# Mutating a nanobody against a PadR family regulator

Our target is a PadR family DNA-binding transcriptional regulator from Bacillales.

Target sequence: MDKEMMKGNIDLILLSLVADRDLYGYEMTKKLKSLSDEAYNMSEGTLYPALKRMERKGWVTSYWSAPEGERRKKYYAITEEGGSELERKRKDWASLHDLLDKAGRAYDT

Starting nanobody, numbered sequentially rather than by an antibody scheme: EVQLVESGGGLVQPGRSLTLSCAASGFTVDDYDMGWYRQAPGKQRELVAAISFSSTYYADSVKGRFTISRDNAKNSIYLQMNSLRPEDTALYYCAAGRGDDLDSPAYWGQGTQVTVSS

Computed backbone of the complex, before any changes:
């Protein structure tokens, strides 16, 4: 997995994860590793600053929770504004993909 | 260089109030989860209160009596302790972390003693 491409899309990736359900940081890295077939290992030095940035922008909120039988963790939940931003980012990504698809068709063999 | 310096501890009578302060340097308190912990003689250190960007946490033993707050302009956190009881006697620590839980902060202060004398 190209690290520079992943860095350019950190917010899209993390918002996509928390839109599915509330997660704590380690769960996010485990899920990304699993979804990428073990190819992507987001570091704590990348993850937590990104979560803080998204929290400051109002795209996620955090809360402390201890589901039954589990230790207390800091969970992140997507906000309404975060959902709108996710939708915007997904549309931009789809537009880029469509552009690349079109640009390549004349030469695709 | 990261430093956390607690102040405001002392000897107080039961039922009185005390405010602890923690001045941070080397990082911005708004960027970290900040917490107050305490350790009584012969006991394990325990989390008392924590503050993140969007939420606070209080141990059941202090809910309704203690309030954590943050002042970004002074790069400090505070613990307002009301209705103090002898069992609140402990060494109080300020701590900072970024991870998923409150059990293993990255940085600790040296502590300030609070003694509630009956």
């Amino acid at each position: 997995m190209d690290k520079e491409m992943m860095k350019g899309n950190i917010d899209l990736i993390l918002l996509s994860l928390v839109a599915d359900r509330d997660l704590y940081g380690y769960e996010m890295t485990k899920k990304l590793k699993s979804l990428s077939d073990e190819a992507y290992n987001m570091s704590e030095g990348t993850l937590y600053p990104a979560l803080k940035r998204m929290e400051r922008k109002g795209w996620v909120t955090s809360y402390w929770s201890a589901p039954e039988g589990e230790r207390r963790k800091k969970y992140y939940a997507i906000t309404e504004e975060g959902g709108s931003e996710l939708e915007r980012k997904r549309k931009d990504w789809a537009s880029l993909h469509d552009l690349l698809d079109k640009a390549g068709r004349a030469y695709d063999t | 260089e990261v430093q956390l310096v607690e102040s405001g501890g002392g000897l107080v009578q039961p039922g009185r109030s005390l405010t602890l302060s923690c001045a941070a340097s080397g990082f911005t308190v708004d960027d970290y989860d900040m917490g107050w912990y305490r350790q009584a003689p012969g006991k394990q250190r325990e989390l008392v209160a924590a503050i993140s960007f969007s939420s606070t946490y209080y141990a059941d033993s202090v809910k309704g009596r203690f309030t954590i707050s943050r002042d970004n302009a002074k790069n400090s956190i505070y613990l307002q302790m009301n209705s103090l009881r002898p069992e609140d006697t402990a060494l109080y620590y300020c701590a900072a972390g970024r991870g998923d839980d409150l059990d293993s902060p990255a940085y600790w202060g040296q502590g300030t003693q609070v003694t509630v004398s009956s």

Every structure and outcome we discuss comes from a computer prediction, not from a laboratory measurement.

## The charged contacts and Phe53

We begin with D30E and F53K, which together greatly weaken predicted binding. In the parent, our best design so far, binder Asp30 forms a salt bridge with target Arg56, and binder Phe53 lies against target Glu55 and Arg56. The variant cannot be placed reliably on the target. Perhaps a lysine is unwelcome beside that arginine, but the longer acid could also contribute. We keep the starting design.

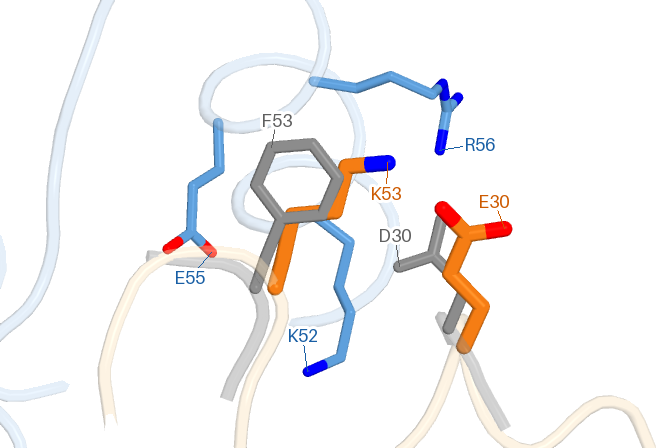
F53K and D30E near target Lys52, Glu55 and Arg56, with old side chains in gray, new ones in orange and target residues in blue. Only one of the repeated predictions is pictured each time, with dashes for its possible hydrogen bonds; only those that persist from model to model count as bonds in the text.

In round two we modify the binder through D33Y and D103N, and its predicted affinity falls. Binder Asp33 and Asp103 pair with target Lys74 and Arg71, respectively. Their replacements still touch the target, but those salt bridges disappear, as does the one from binder Asp31 to target Arg56. Touch alone seems a poor substitute for complementary charge.

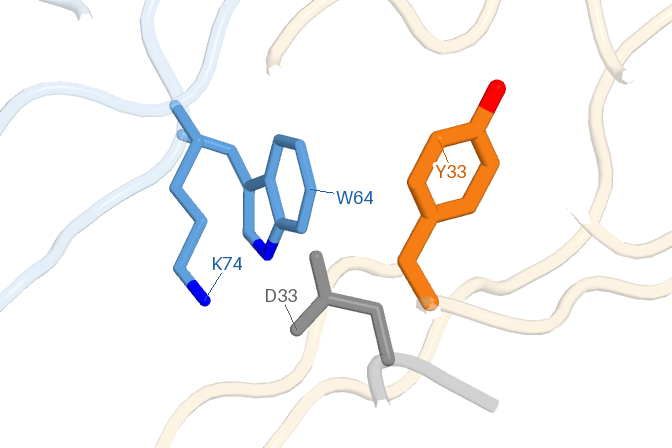
D33Y beside target Trp64 and Lys74.

Round three combines F53K with D101E, which severely hinders modelled binding. Binder Asp101 pairs with target Lys73 in the parent, and glutamate keeps the charge, yet no dependable complex emerges. Suspicion falls on F53K, shared with round one, although we never see it alone.

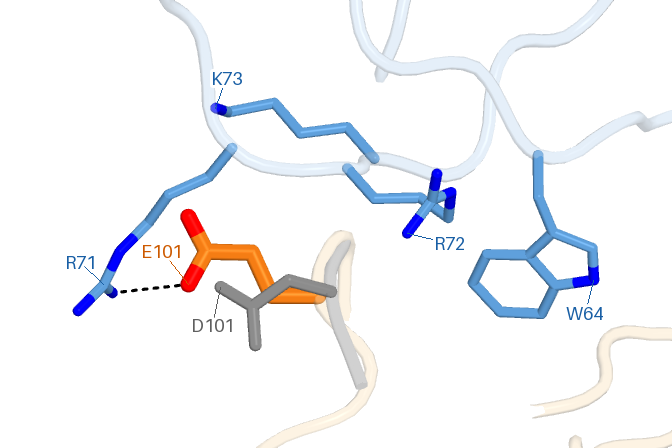
D101E among target Trp64, Arg71, Arg72 and Lys73.

## Around target Trp64

Round four brings G97L and L102T, predicted to be beneficial for binding. Binder Gly97 has no consistent contact, whereas leucine just reaches target Trp64. Binder position 102 meanwhile trades Trp64 for target Arg72. Elsewhere, binder Ala50 settles against Trp64 and binder Asp31 and Ser52 gain hydrogen bonds, though its Asp101 loses the salt bridge. The gain may reflect this broader resettling, and both mutations enter the parent.

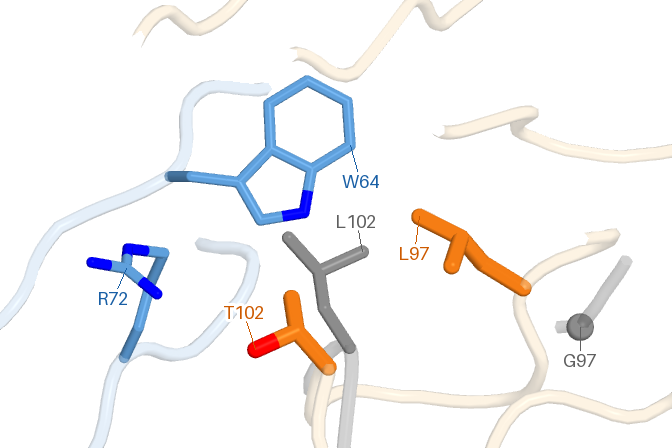
L102T and G97L with target Trp64 and Arg72.

Against this new parent, round five's D33N and T102Y are expected to bind far worse. Asparagine removes the charge facing target Lys74, and tyrosine adds bulk where threonine meets target Arg72. Either could hurt, but we have no trustworthy structure to tell us.

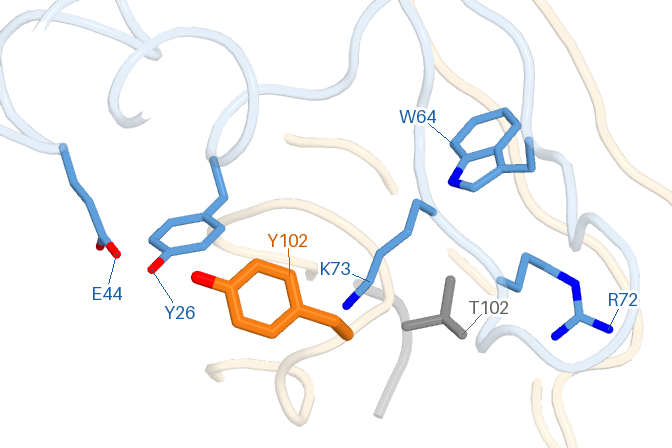
T102Y laid onto the parent's pose, near target Tyr26, Trp64, Arg72 and Lys73.

In round six, D33N with D103S sharply weakens predicted binding, and this time we can inspect the contacts. Binder Asn33 still rests on target Trp64 and Lys74, but offers the lysine a hydrogen bond instead of a salt bridge. Binder Ser103 touches target Arg71 without balancing its charge. As in round two, we infer that at least one of these acids matters.

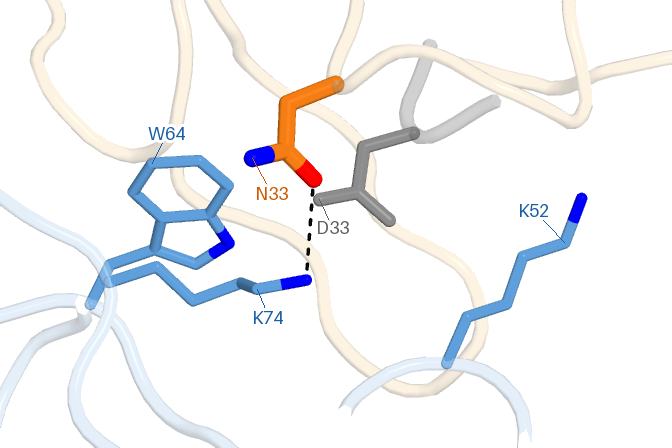
D33N with target Lys52, Trp64 and Lys74.

## CDR2 and the target strand

Round seven introduces S54T and S55G, and computed affinity rises. Binder Thr54 keeps serine's hydrogen bonds to target Glu55 and the backbone of target Ser62, but drops the bond to the Ser62 side chain. Binder Gly55 gives up a hydrogen bond to that backbone and only grazes the strand. Farther away, target Arg72 gains packing from framework Leu47 and a hydrogen bond from binder Thr102. The loop may be letting the nanobody sit better overall. We carry both mutations forward.

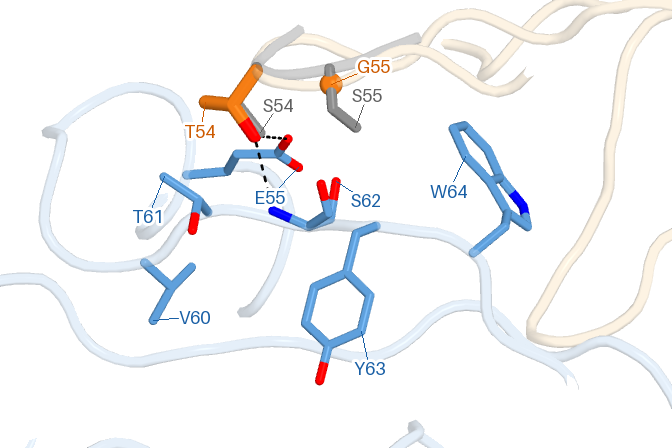
S54T and S55G beside target Glu55, Thr61, Ser62 and Trp64.

For this binder, round eight's D30G and Y57D strongly hinder predicted binding. Binder Gly30 retains its backbone hydrogen bond to target Arg56 but cannot make the salt bridge. Binder Asp57 gains a salt bridge to target Arg72, yet that arginine loses the tyrosine ring beside it and its contacts with binder Leu47 and Thr102. A new charge pair apparently cannot repay all that is lost.

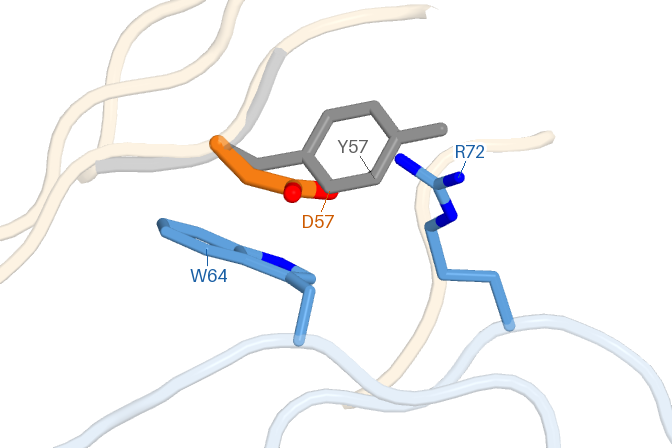
Y57D with target Trp64 and Arg72.

## CDR3 and its neighbours

In round nine, T54L and D100I are predicted to be highly detrimental to binding. Consider what binder Asp100 does in the parent: it nestles against target Tyr24, Gly25 and Tyr48, hydrogen bonding to Tyr48 and to the target backbone at Gly25 and Tyr26. Isoleucine's side chain cannot make such bonds, nor can leucine replace the hydroxyl of binder Thr54. That may be why the variant finds no convincing placement.

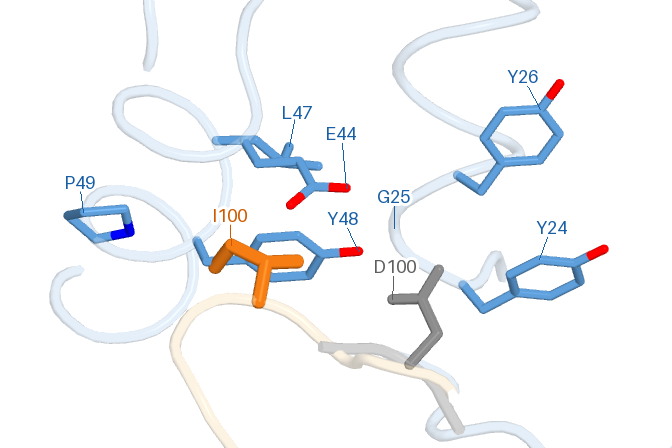
D100I laid onto the parent's pose, near target Tyr24, Gly25, Tyr26 and Tyr48.

Versus the parent, round ten's D33N and A50L are modelled to bind far worse, again without a reliable complex. We lose the charge opposite target Lys74, and leucine may crowd the spot where binder Ala50 meets target Trp64. Each variant so far lacking Asp33 fares worse, though always with a second mutation present.

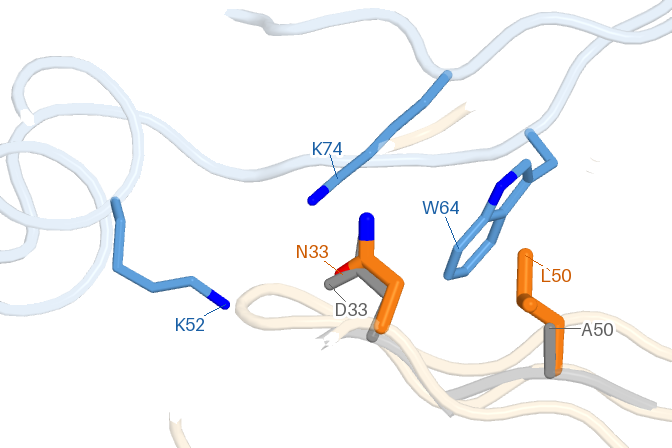
D33N and A50L laid onto the parent's pose, with target Lys52, Trp64 and Lys74.

Round eleven pairs D30R with D100T, which weakens computed binding. Binder Arg30 puts a positive charge near target Arg56, replacing attraction with likely repulsion. Binder Thr100 still touches target Tyr48 but loses aspartate's hydrogen bond network. New contacts, including a salt bridge from binder Asp103 to target Arg72, evidently do not make up the difference.

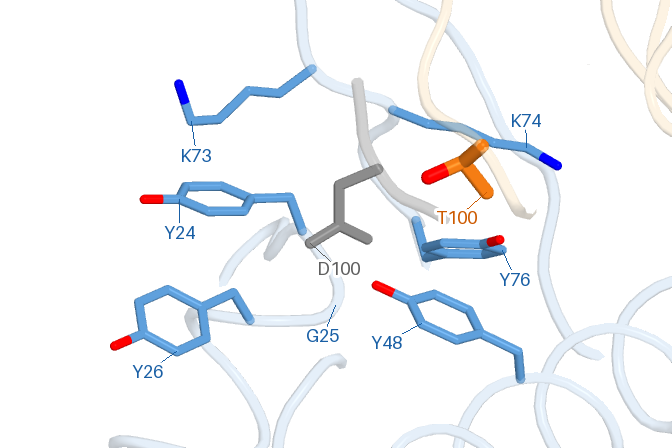
D100T among target Tyr24, Gly25, Tyr26, Tyr48 and Lys74.

With G55S and T102P in round twelve, expected affinity falls. Binder Ser55 recovers its bond to the backbone of target Ser62, and binder Asp101 pairs with target Lys73 again. Proline, however, cannot keep threonine's hydrogen bond to target Arg72, and framework Leu47 loses that arginine too. The contacts around Arg72 may be worth more than those regained.

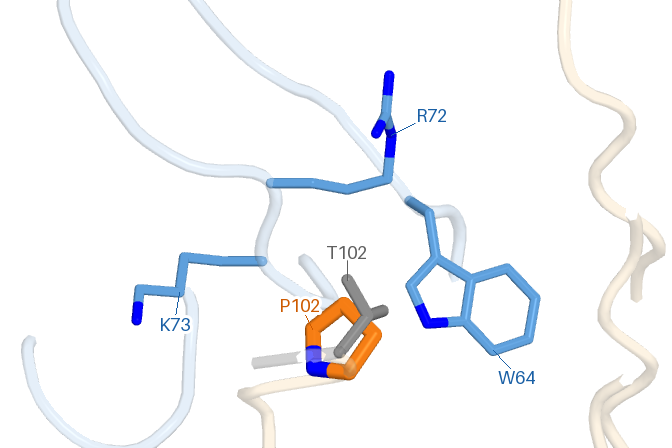
T102P beside target Trp64, Arg72 and Lys73.

Round thirteen's Y57Q and D100N greatly hinder modelled binding. Glutamine removes the ring that lies against target Trp64 and Arg72. Asparagine has aspartate's shape without its charge, so it probably suits the target's backbone NH groups less well. The variant's position is too uncertain to check either idea, and the parent stays.

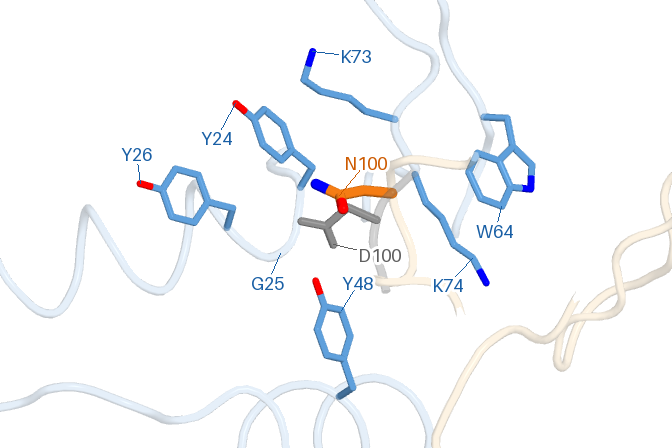
D100N near target Tyr24, Gly25, Tyr26 and Tyr48.

## CDR1 and CDR2

Applied to the parent in round fourteen, Y32S and T56R are predicted to benefit binding. Binder Tyr32 only brushes target Lys52, and serine makes no lasting contact. At binder position 56, threonine and arginine alike just skim target Trp64. The contacts do not explain this gain, but both mutations join the parent.

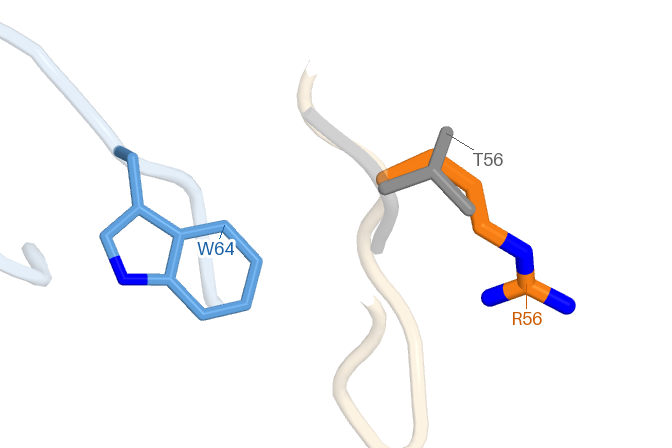
T56R beside target Trp64.

Compared with that parent, round fifteen's F53Y and T54Y are expected to bind much worse. Binder Tyr53 lies against target Glu55 and Arg56 just as phenylalanine does. Binder Tyr54 still touches Glu55 but loses the hydrogen bonds to it and to target Ser62, along with the contact to target Thr61. Position 54 is therefore the likelier cause, perhaps because a large ring fits poorly there.

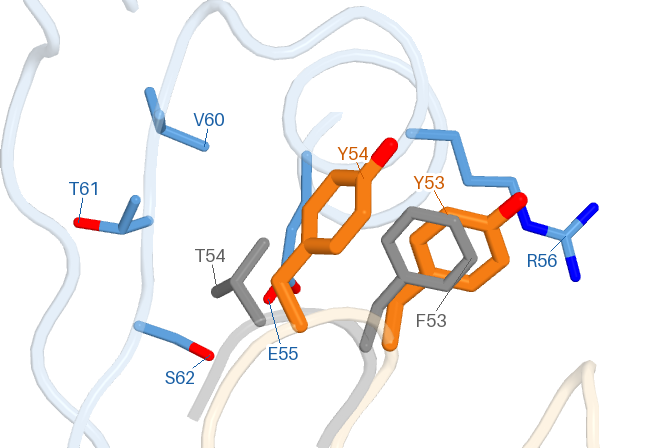
T54Y and F53Y with target Glu55, Arg56, Thr61 and Ser62.

In round sixteen, D31Y with S52G weakens predicted binding. Binder Tyr31 leans on target Arg56 where aspartate makes a salt bridge, and neighbouring Asp30 loses its backbone hydrogen bond to that arginine. Binder Gly52 lacks the hydroxyl that bonds to target Ser62 and scarcely reaches target Trp64. Both mutations remove polar contacts, so we cannot divide the blame.

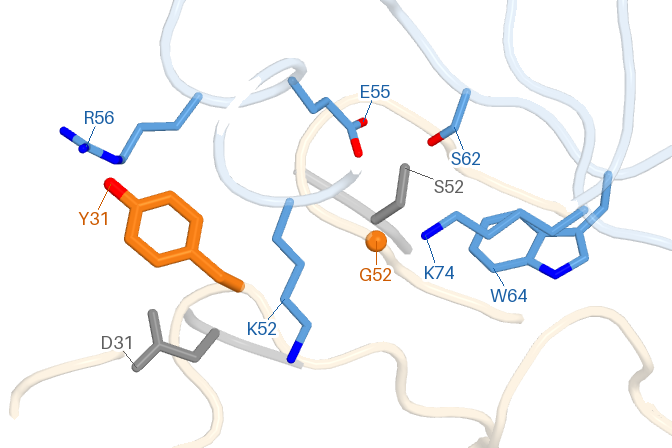
S52G and D31Y near target Arg56, Ser62 and Trp64.

## The whole interface

Our best design is the one from round fourteen. It carries Y32S, S54T, S55G, T56R, G97L and L102T, has a confidently modelled interface, and is predicted to bind far better than the start.

Final sequence: EVQLVESGGGLVQPGRSLTLSCAASGFTVDDSDMGWYRQAPGKQRELVAAISFTGRYYADSVKGRFTISRDNAKNSIYLQMNSLRPEDTALYYCAALRGDDTDSPAYWGQGTQVTVSS

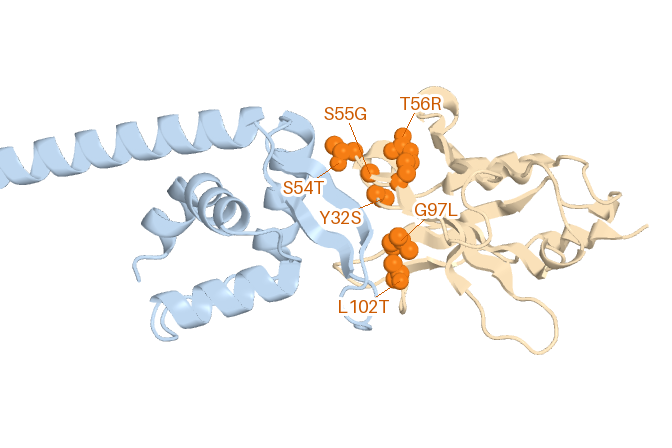
The final complex, with the target in pale blue, the binder in pale orange and side chains that differ from the start as orange spheres.

So what does this target want? Our mutations all come in pairs, so advice on single positions is inference. The predictions favor acids facing its basic residues: binder Asp30 and Asp31 at target Arg56, binder Asp33 at target Lys74, and binder Asp103 at target Arg71. They also favor aspartate at binder position 100, bonding to target Tyr48 and the backbone of Gly25 and Tyr26.

For packing, they favor aromatic rings at binder positions 53 and 57, with binder Ala50 and Leu97 against target Trp64 and framework Leu47 against target Arg72. Small hydroxyl side chains suit binder positions 52, 54 and 102, alongside glycine at 55. They disfavor neutralizing those acids, putting positive charge beside target Arg56, and placing bulky groups at binder positions 50, 54 or 102.